Edits to a nanobody against a DUF2294 domain-containing protein

Target, a DUF2294 domain-containing protein from Eubacteriales: MQIGEFKQEIIRVNNKVNIEVFGQGLKSQRVEIFQDKILIIAHNNRVKMLSMVERTDNITSKIMDIALIMEFKDRFITAMEEHLGIKVLTHLKDYDPKSEISASVSILEKPVEELLPTIIVKK

Starting nanobody, numbered sequentially along the chain: QVQLQESGGGLEQAGDSLRLSCAASGLTSRTIFAGWFRQAPGKEREFVAYISRSGRITYYTNSVKGRFTISRDNAKNTVYLQMNSLKPEDTAVYYCARDVYDEDNEDGESYLYWGQGTQVTVSS

Modelled complex:
Amino acid sequence: MQIGEFKQEIIRVNNKVNIEVFGQGLKSQRVEIFQDKILIIAHNNRVKMLSMVERTDNITSKIMDIALIMEFKDRFITAMEEHLGIKVLTHLKDYDPKSEISASVSILEKPVEELLPTIIVKK
Amino acid sequence: QVQLQESGGGLEQAGDSLRLSCAASGLTSRTIFAGWFRQAPGKEREFVAYISRSGRITYYTNSVKGRFTISRDNAKNTVYLQMNSLKPEDTAVYYCARDVYDEDNEDGESYLYWGQGTQVTVSS
């Protein structure tokens, strides 16, 4: 698999997990790869119901944000293994509702260059 | 198009129980978040309860914790609010809301839908 194809598959997986967890697709994504690390910066529109909760219960809204990020991390790790056969050691993620920017770093077991020859995309 | 219909509102006495239902029609896609909001006369519509798609994650506004329970039946496309130990302060129009994702839309956007509301009145 070529690096460009791999980035496209990461974008697809990340978007699918975002839909499953946040109920919407990402408006944009940028994927950067640094050896055994995958950095993703994305625009994730603020979930509309969470904006409504925040209006009268700001603390609950923040707790719900944390719970959604925790669920995302678990699903992303699973999806990377199921769809690409890649073991992700950890997925570190945060989201800023004001700017609507999400950022994540995935730590892999070895550099992406060493993984590319062995990747088989599951359909 | 998605339509939400609340039912089960009525007049109750303090301490009584009431169960609200929110049935959805036109849902061919997944509902990601479901919730109940309420609006008392002269006040803003306020958050009451929320449930995640899986049903595992629920949250409540402080004034209803321990008294109200949100639940969902995905097979029936219905969300419930069990309201126990009712108080006069619970008097309001109750609205259900859902974030709905359309799997056929490549942009992957969700839409927030509201029901028409059901009146709950609690007398002392």
């Amino acid at each position: 698999m070529q690096i460009g194809e791999f980035k496209q598959e990461i974008i697809r997986v990340n978007n699918k997990v975002n839909i499953e967890v946040f109920g919407q697709g990402l408006k944009s994504q940028r994927v950067e790869i640094f050896q055994d690390k995958i950095l993703i910066i994305a625009h994730n529109n603020r979930v509309k119901m969470l904006s409504m909760v925040e209006r009268t219960d700001n603390i609950t809204s923040k707790i719900m944000d944390i719970a959604l990020i925790m669920e995302f991390k678990d699903r992303f790790i699973t999806a990377m293994e199921e769809h690409l056969g890649i073991k992700v050691l950890t997925h570190l993620k945060d989201y800023d509702p004001k700017s609507e920017i999400s950022a994540s770093v995935s730590i892999l077991e070895k550099p992406v260059e060493e993984l590319l020859p062995t990747i088989i995309v599951k359909k | 198009q998605v339509q939400l219909q609340e039912s089960g509102g009525g007049l109750e006495q303090a301490g009584d129980s009431l169960r609200l239902s929110c049935a959805a029609s036109g849902l061919t896609s997944r509902t990601i978040f479901a919730g109940w909001f309420r609006q008392a006369p002269g006040k803003e519509r306020e958050f009451v309860a929320y449930i995640s798609r899986s049903g595992r994650i629920t949250y409540y506004t402080n004034s209803v914790k321990g008294r109200f329970t949100i639940s969902r039946d995905n097979a029936k496309n219905t969300v419930y609010l069990q309201m126990n130990s009712l108080k006069p302060e619970d008097t309001a129009v109750y609205y259900c809301a859902r974030d709905v994702y359309d799997e056929d839309n490549e942009d992957g956007e969700s839409y927030l839908y509201w029901g028409q509301g059901t009146q709950v009145t609690v007398s002392s």

All structures here are modeled, and every binding effect is a prediction rather than a measurement.

1. Is changing the binder's arginine 98 to histidine a predicted gain, loss or neutral edit? Result: Neutral, so the starting design stays. Both side chains at this CDR3 position only graze the target's Met49, which suggests that the interface depends little on either.

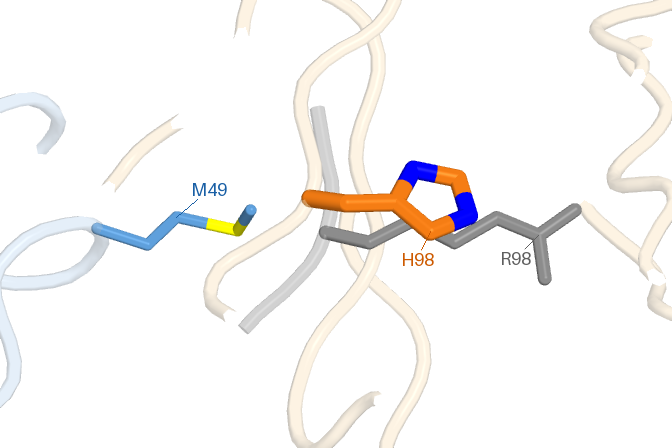
Arginine 98 to histidine near target Met49, with the old side chain in gray, the new one in orange and target residues in blue. Each close-up shows one of several predicted models, with close polar atoms joined by dashes; the text follows the consensus of the predictions, so the two can differ.

2. What happens to predicted affinity when glycine 35, serine 110 and leucine 112 all change to arginine? Result: It falls sharply, and the candidate is dropped. Originally, Gly35 in CDR1 skims target Met49, while in CDR3 Ser110 makes a backbone hydrogen bond to target Lys48 and Leu112 rests against Met49 and Met52. The candidate has no reliable pose. Long, charged side chains may suit this methionine patch poorly.

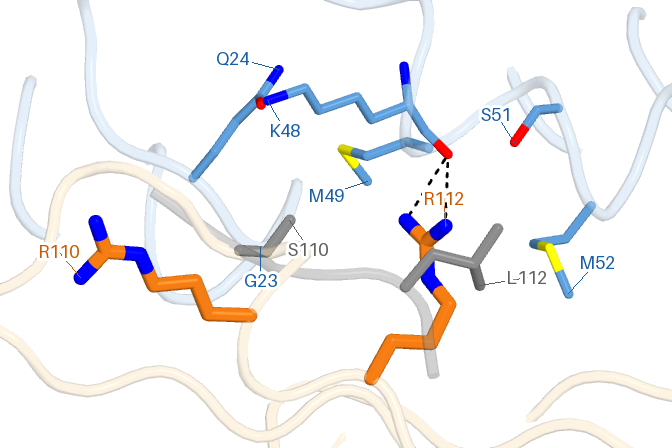
Leucine 112 to arginine and serine 110 to arginine, with target Lys48, Met49 and Met52.

3. Do tyrosine 50 to lysine, alanine 97 to asparagine and leucine 112 to isoleucine weaken the modeled interaction? Result: Yes, greatly, so none is kept. Tyr50 in CDR2 normally lies against target Met64, Ala97 in CDR3 brushes Met49, and Leu112 covers Met49 and Met52. No convincing complex emerges. Putting a charge beside Met64 is a plausible cause, though the edits cannot be separated.

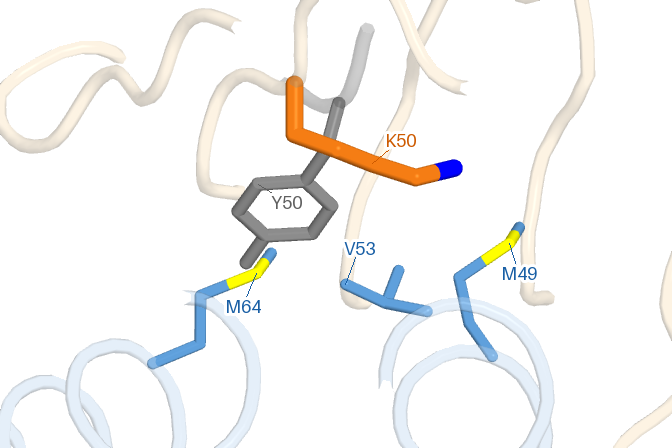
Tyrosine 50 to lysine, with target Met49, Val53 and Met64.

4. Do isoleucine 32 to leucine, phenylalanine 33 to tyrosine and leucine 112 to tyrosine reduce predicted affinity? Result: Yes, it seems to decrease, and the starting design stays. In CDR1, Leu32 keeps the contact with target Gly23. Tyr33 hydrogen-bonds to the backbone of target Val21 and Phe22 but gives up Val47 and Leu68. Tyr112 trades target Met49 for Lys48, and the binder's Asp99 loses its bond to the Met49 backbone. The new bonds apparently do not repay these losses.

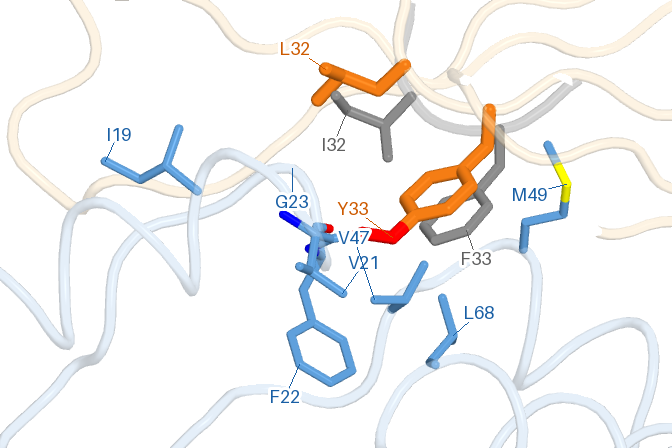
Phenylalanine 33 to tyrosine and isoleucine 32 to leucine, with target Val21, Phe22, Gly23, Val47 and Leu68.

5. In predicted binding, is isoleucine 32 to tyrosine an improvement or a regression? Result: A large improvement, making this the best design so far. Ile32 touches target Gly23, whereas Tyr32 has no lasting target contact. Instead, the binder's Arg53 reaches Gly23 and its framework Phe37 meets target Val53. The benefit may be indirect, perhaps a resettling of the loops, as the contacts do not explain its size.

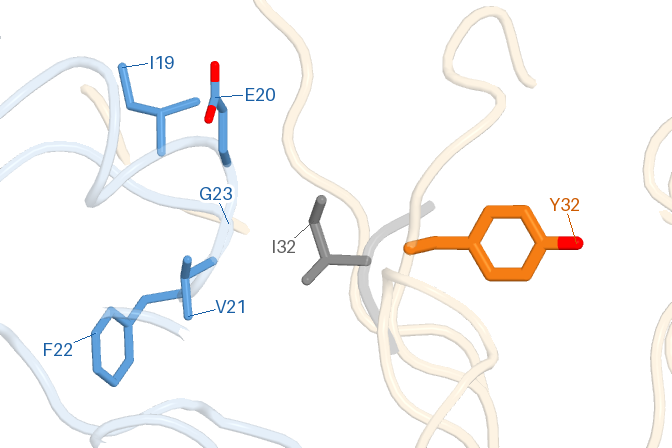
Isoleucine 32 to tyrosine, with target residues Ile19 through Gly23.

6. Is glycine 108 to asparagine a gain, a loss or neutral for modeled binding? Result: Neutral, and it is not adopted. This CDR3 residue keeps its backbone hydrogen bond with target Gly25, and the new side chain leans on the same glycine to little apparent effect.

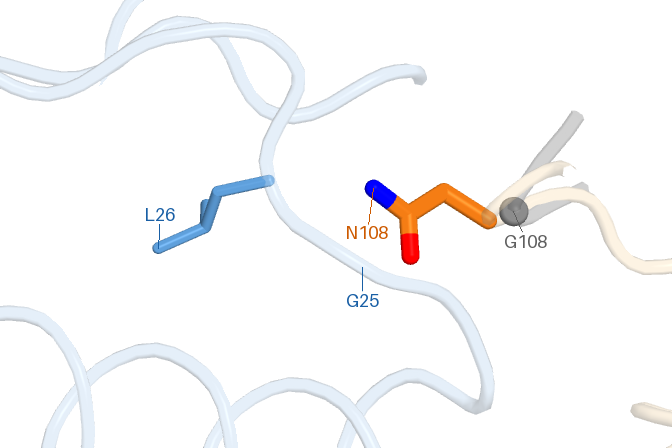
Glycine 108 to asparagine, with target Gly25 and Leu26.

7. What happens to expected affinity with phenylalanine 33 to tyrosine, tyrosine 101 to glutamate and aspartate 107 to leucine? Result: It drops steeply, and the edits are discarded. Tyr33 again bonds to the target backbone and leaves Leu68. In CDR3, Glu101 largely gives up the packing that Tyr101 makes with target Ile19, Gly23 and Gln24, while position 107 remains marginal. The binder's Asp99 and Glu109 also lose their bonds to target Lys48, suggesting that CDR3's hold loosens.

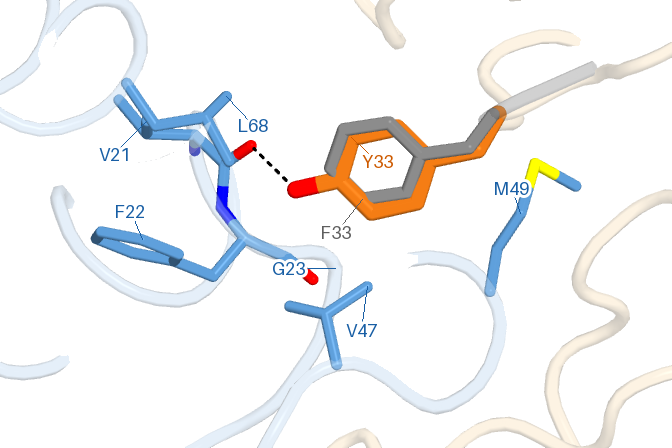
Phenylalanine 33 to tyrosine, with target Val21, Phe22, Val47, Met49 and Leu68.

8. Do phenylalanine 33 to arginine, glycine 35 to phenylalanine and serine 110 to lysine weaken the predicted interaction? Result: Yes, severely, so Tyr32 remains the only edit kept. Arg33 swaps hydrophobic packing for bonds to the backbone of target Val21 and Phe22, and Lys110 leaves target Lys48 for Phe22 and Gln24. Phe35 presses on target Met49 and Val53, while the binder's Tyr50 loses Met49 and Leu50. Crowding may contribute.

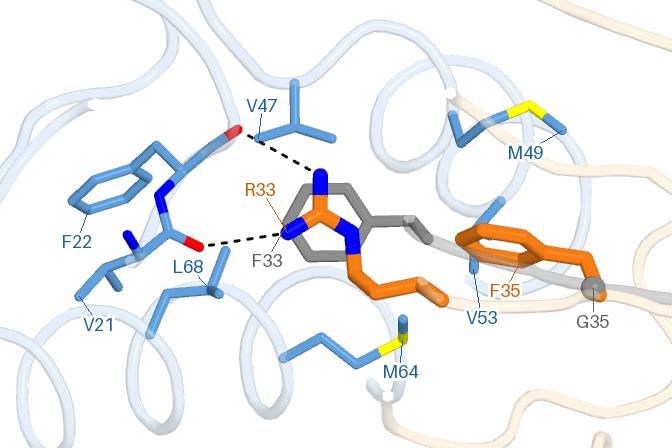
Phenylalanine 33 to arginine and glycine 35 to phenylalanine, with target Val21, Phe22, Met49 and Val53.

9. Does glycine 35 to serine reduce computed affinity? Result: Yes, it appears to fall, so glycine stays. Ser35 makes fuller contact with target Met49, but the binder's Phe33 loses that methionine, and its Arg56 approaches the like-charged target Arg75. Even a small side chain may take up room that Met49 needs.

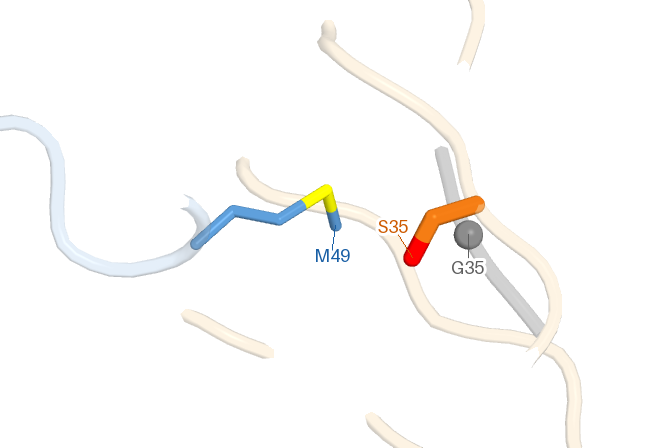
Glycine 35 to serine, with target Met49.

10. For predicted binding, do tyrosine 50 to glutamate, tyrosine 59 to valine and serine 110 to tyrosine bring improvement or regression? Result: A large regression, and none is retained. In the best design so far, these CDR2 tyrosines cover a largely hydrophobic helical surface: Tyr50 meets target Met49, Leu50 and Met64, and Tyr59 meets Thr60, Ile63, Met64 and Ala67. The candidate finds no dependable pose, perhaps from losing that cover or from added bulk at 110.

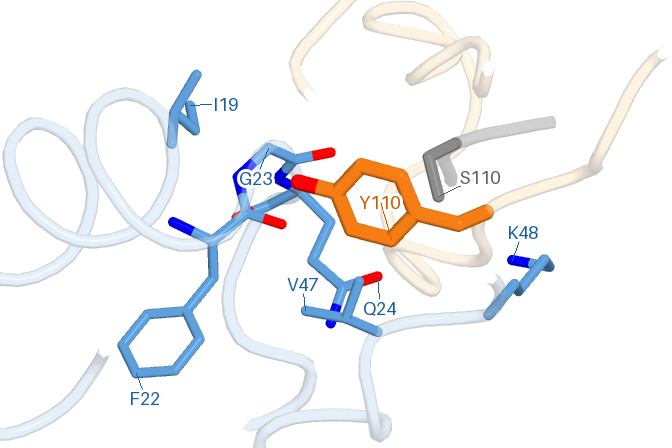
Serine 110 to tyrosine, laid onto the earlier design's pose, with target Gln24, Val47 and Lys48.

11. Are phenylalanine 33 to glutamine, arginine 53 to alanine and glycine 108 to asparagine together a predicted gain, loss or neutral change? Result: A gain, and this becomes the best design so far. Gln33 exchanges packing for a hydrogen bond to the backbone of target Phe22. Ala53 in CDR2 gives up arginine's bonds to the backbone of target Ile19 and Glu20, but the binder's neighboring Ser54 now bonds to Glu20. Asn108 adds a bond to the backbone of target Leu26. CDR2 may sit closer, though no single edit can be credited.

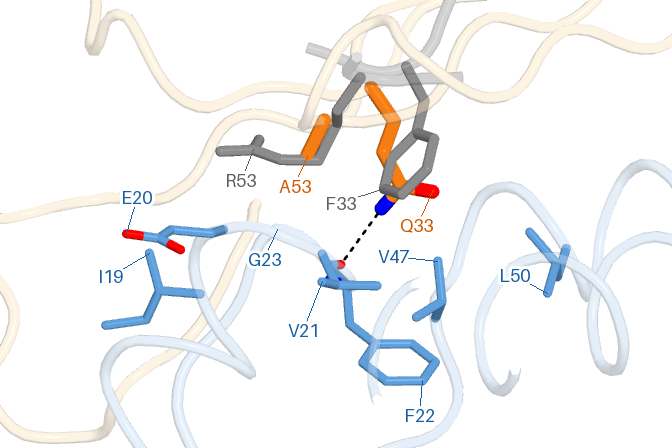
Phenylalanine 33 to glutamine and arginine 53 to alanine, with target Ile19, Glu20, Phe22 and Val47.

12. What happens to modeled affinity with glutamine 33 to glutamate? Result: It falls, so Gln33 stays. Glu33 touches target Val47 and Met49 but loses the bond to Phe22, and the binder's Glu109 loses its salt bridge with target Lys48. Glutamate cannot donate a hydrogen bond to a backbone carbonyl, and its charge probably sits badly among nonpolar neighbors.

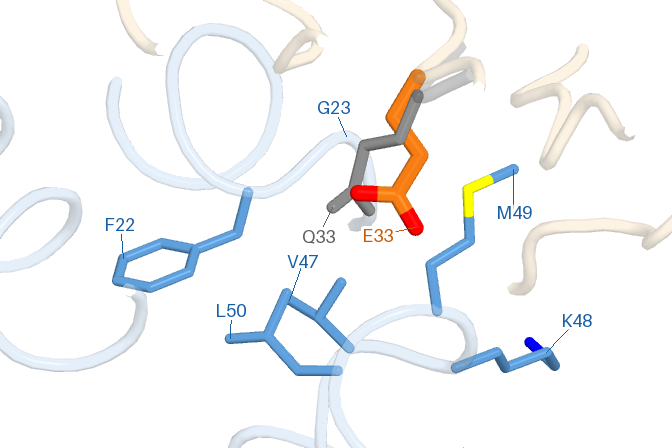
Glutamine 33 to glutamate, with target Phe22, Val47 and Met49.

13. Do serine 52 to isoleucine, serine 110 to leucine and leucine 112 to methionine weaken the computed interaction? Result: Yes, by a wide margin, and they are set aside. All add packing: Ile52 in CDR2 on target Leu68, Leu110 on Gln24 and Val47, and Met112 on Lys48, Met49 and Met52. However, the binder's Asp107 and Glu109 lose hydrogen bonds to target Lys27 and Asn45, so the bulk may displace CDR3.

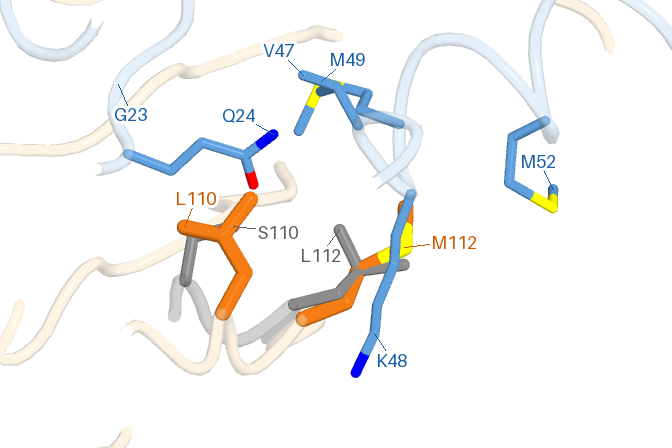
Serine 110 to leucine and leucine 112 to methionine, with target Gln24, Val47, Lys48, Met49 and Met52.

14. Do serine 54 to tyrosine, arginine 56 to glutamate and tyrosine 101 to phenylalanine reduce expected affinity? Result: Yes, it seems lower, and the edits are dropped. Tyr54 lies against target Glu20 and Arg75 but forfeits serine's hydrogen bonds to Glu20 and Glu71. Glu56 removes a positive charge near target Arg75 yet loses contact with Glu71. Phe101 packs much as tyrosine does, so the CDR2 edits are the likelier cause.

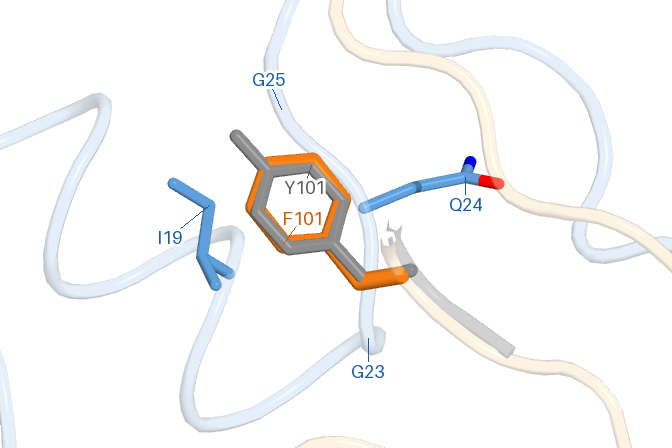
Tyrosine 101 to phenylalanine, with target Ile19, Gly23, Gln24 and Gly25.

15. Is glutamine 33 to asparagine a predicted improvement or regression in binding? Result: An improvement, giving a new best design so far. The shorter amide keeps the bond to the backbone of target Phe22 and also nestles against Val47. The binder's Tyr101, Glu103 and Leu112 gain packing on target Gly25, Ile19 and Met52 respectively, although Asn108 loses its bond to Gly25. The smaller residue may allow a snugger fit.

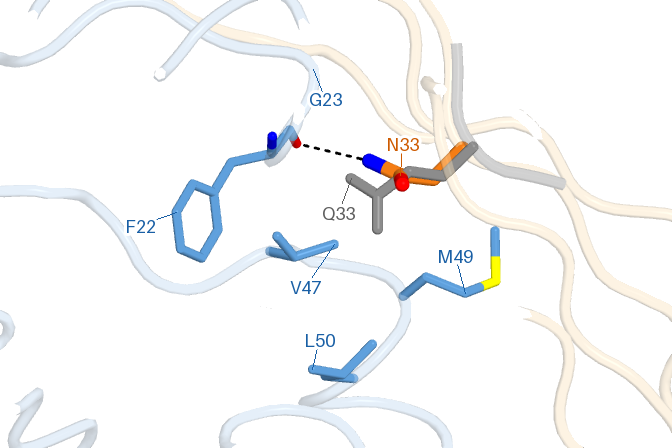
Glutamine 33 to asparagine, with target Phe22, Gly23 and Val47.

16. Is aspartate 99 to serine a gain, a loss or neutral for predicted binding? Result: Neutral, so Asp99 stays. Serine at this CDR3 position gives up the packing and backbone bond with target Lys48. Meanwhile, the binder's Asn108 regains its bond to target Gly25 and Ser110 bonds to Gln24, which may compensate.

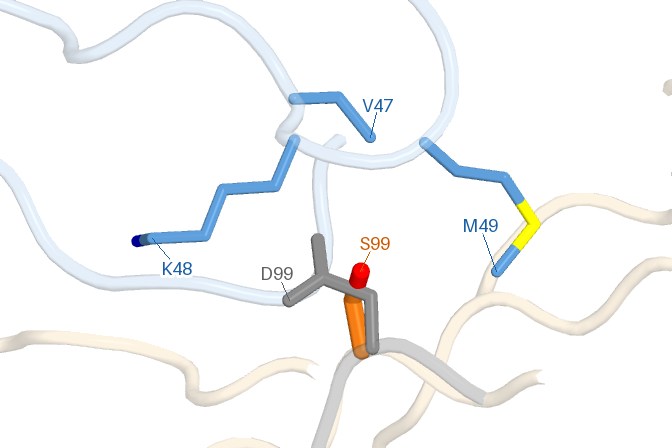
Aspartate 99 to serine, with target Val47, Lys48 and Met49.

The best design overall is candidate 15, which carries Tyr32, Asn33, Ala53 and Asn108 and is predicted to bind far better than the start: QVQLQESGGGLEQAGDSLRLSCAASGLTSRTYNAGWFRQAPGKEREFVAYISASGRITYYTNSVKGRFTISRDNAKNTVYLQMNSLKPEDTAVYYCARDVYDEDNEDNESYLYWGQGTQVTVSS

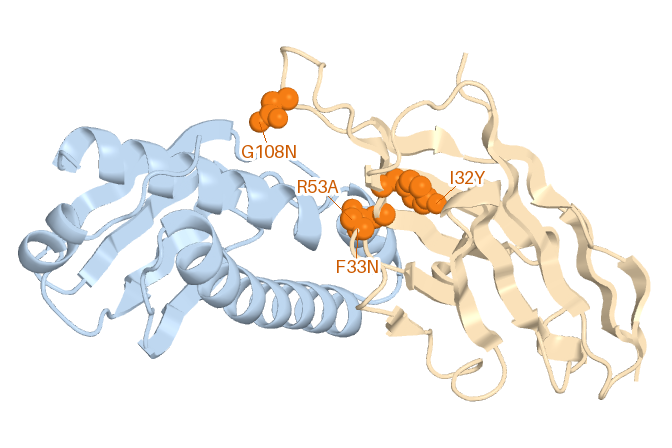
The final complex, with the target in pale blue, the binder in pale orange and side chains that differ from the start as orange spheres.

Against this target, the predictions favor aromatic and nonpolar cover for the helices. The binder's Phe37, Phe47, Tyr50, Leu112 and Trp114 meet the patch formed by target Met49, Leu50, Met52 and Val53, while Ile57 and Tyr59 cover the stretch from target Ile63 to Glu71. Glycine is preferred at binder position 35, beside the methionine patch.

Around the target's loops, the predictions favor compact polar residues. Asn33 bonds to the backbone of target Phe22, Ser110 bonds to Lys48, and Glu109 pairs with Lys27 and Lys48. Nearby, the binder's Tyr101 supplies a ring against target Ile19 and Gly23 to Gly25, and its Ser54 bonds to Glu71. Tyrosine is strongly favored at binder position 32, apparently for indirect reasons.

The clearest edits to avoid are glutamate at 33 and serine at 35. Charges at 50, bulk at 110 and replacements of Leu112 also appear unfavorable, though each is seen only in combination. Added contacts alone are a poor guide, since several candidates gain them while predicted binding falls.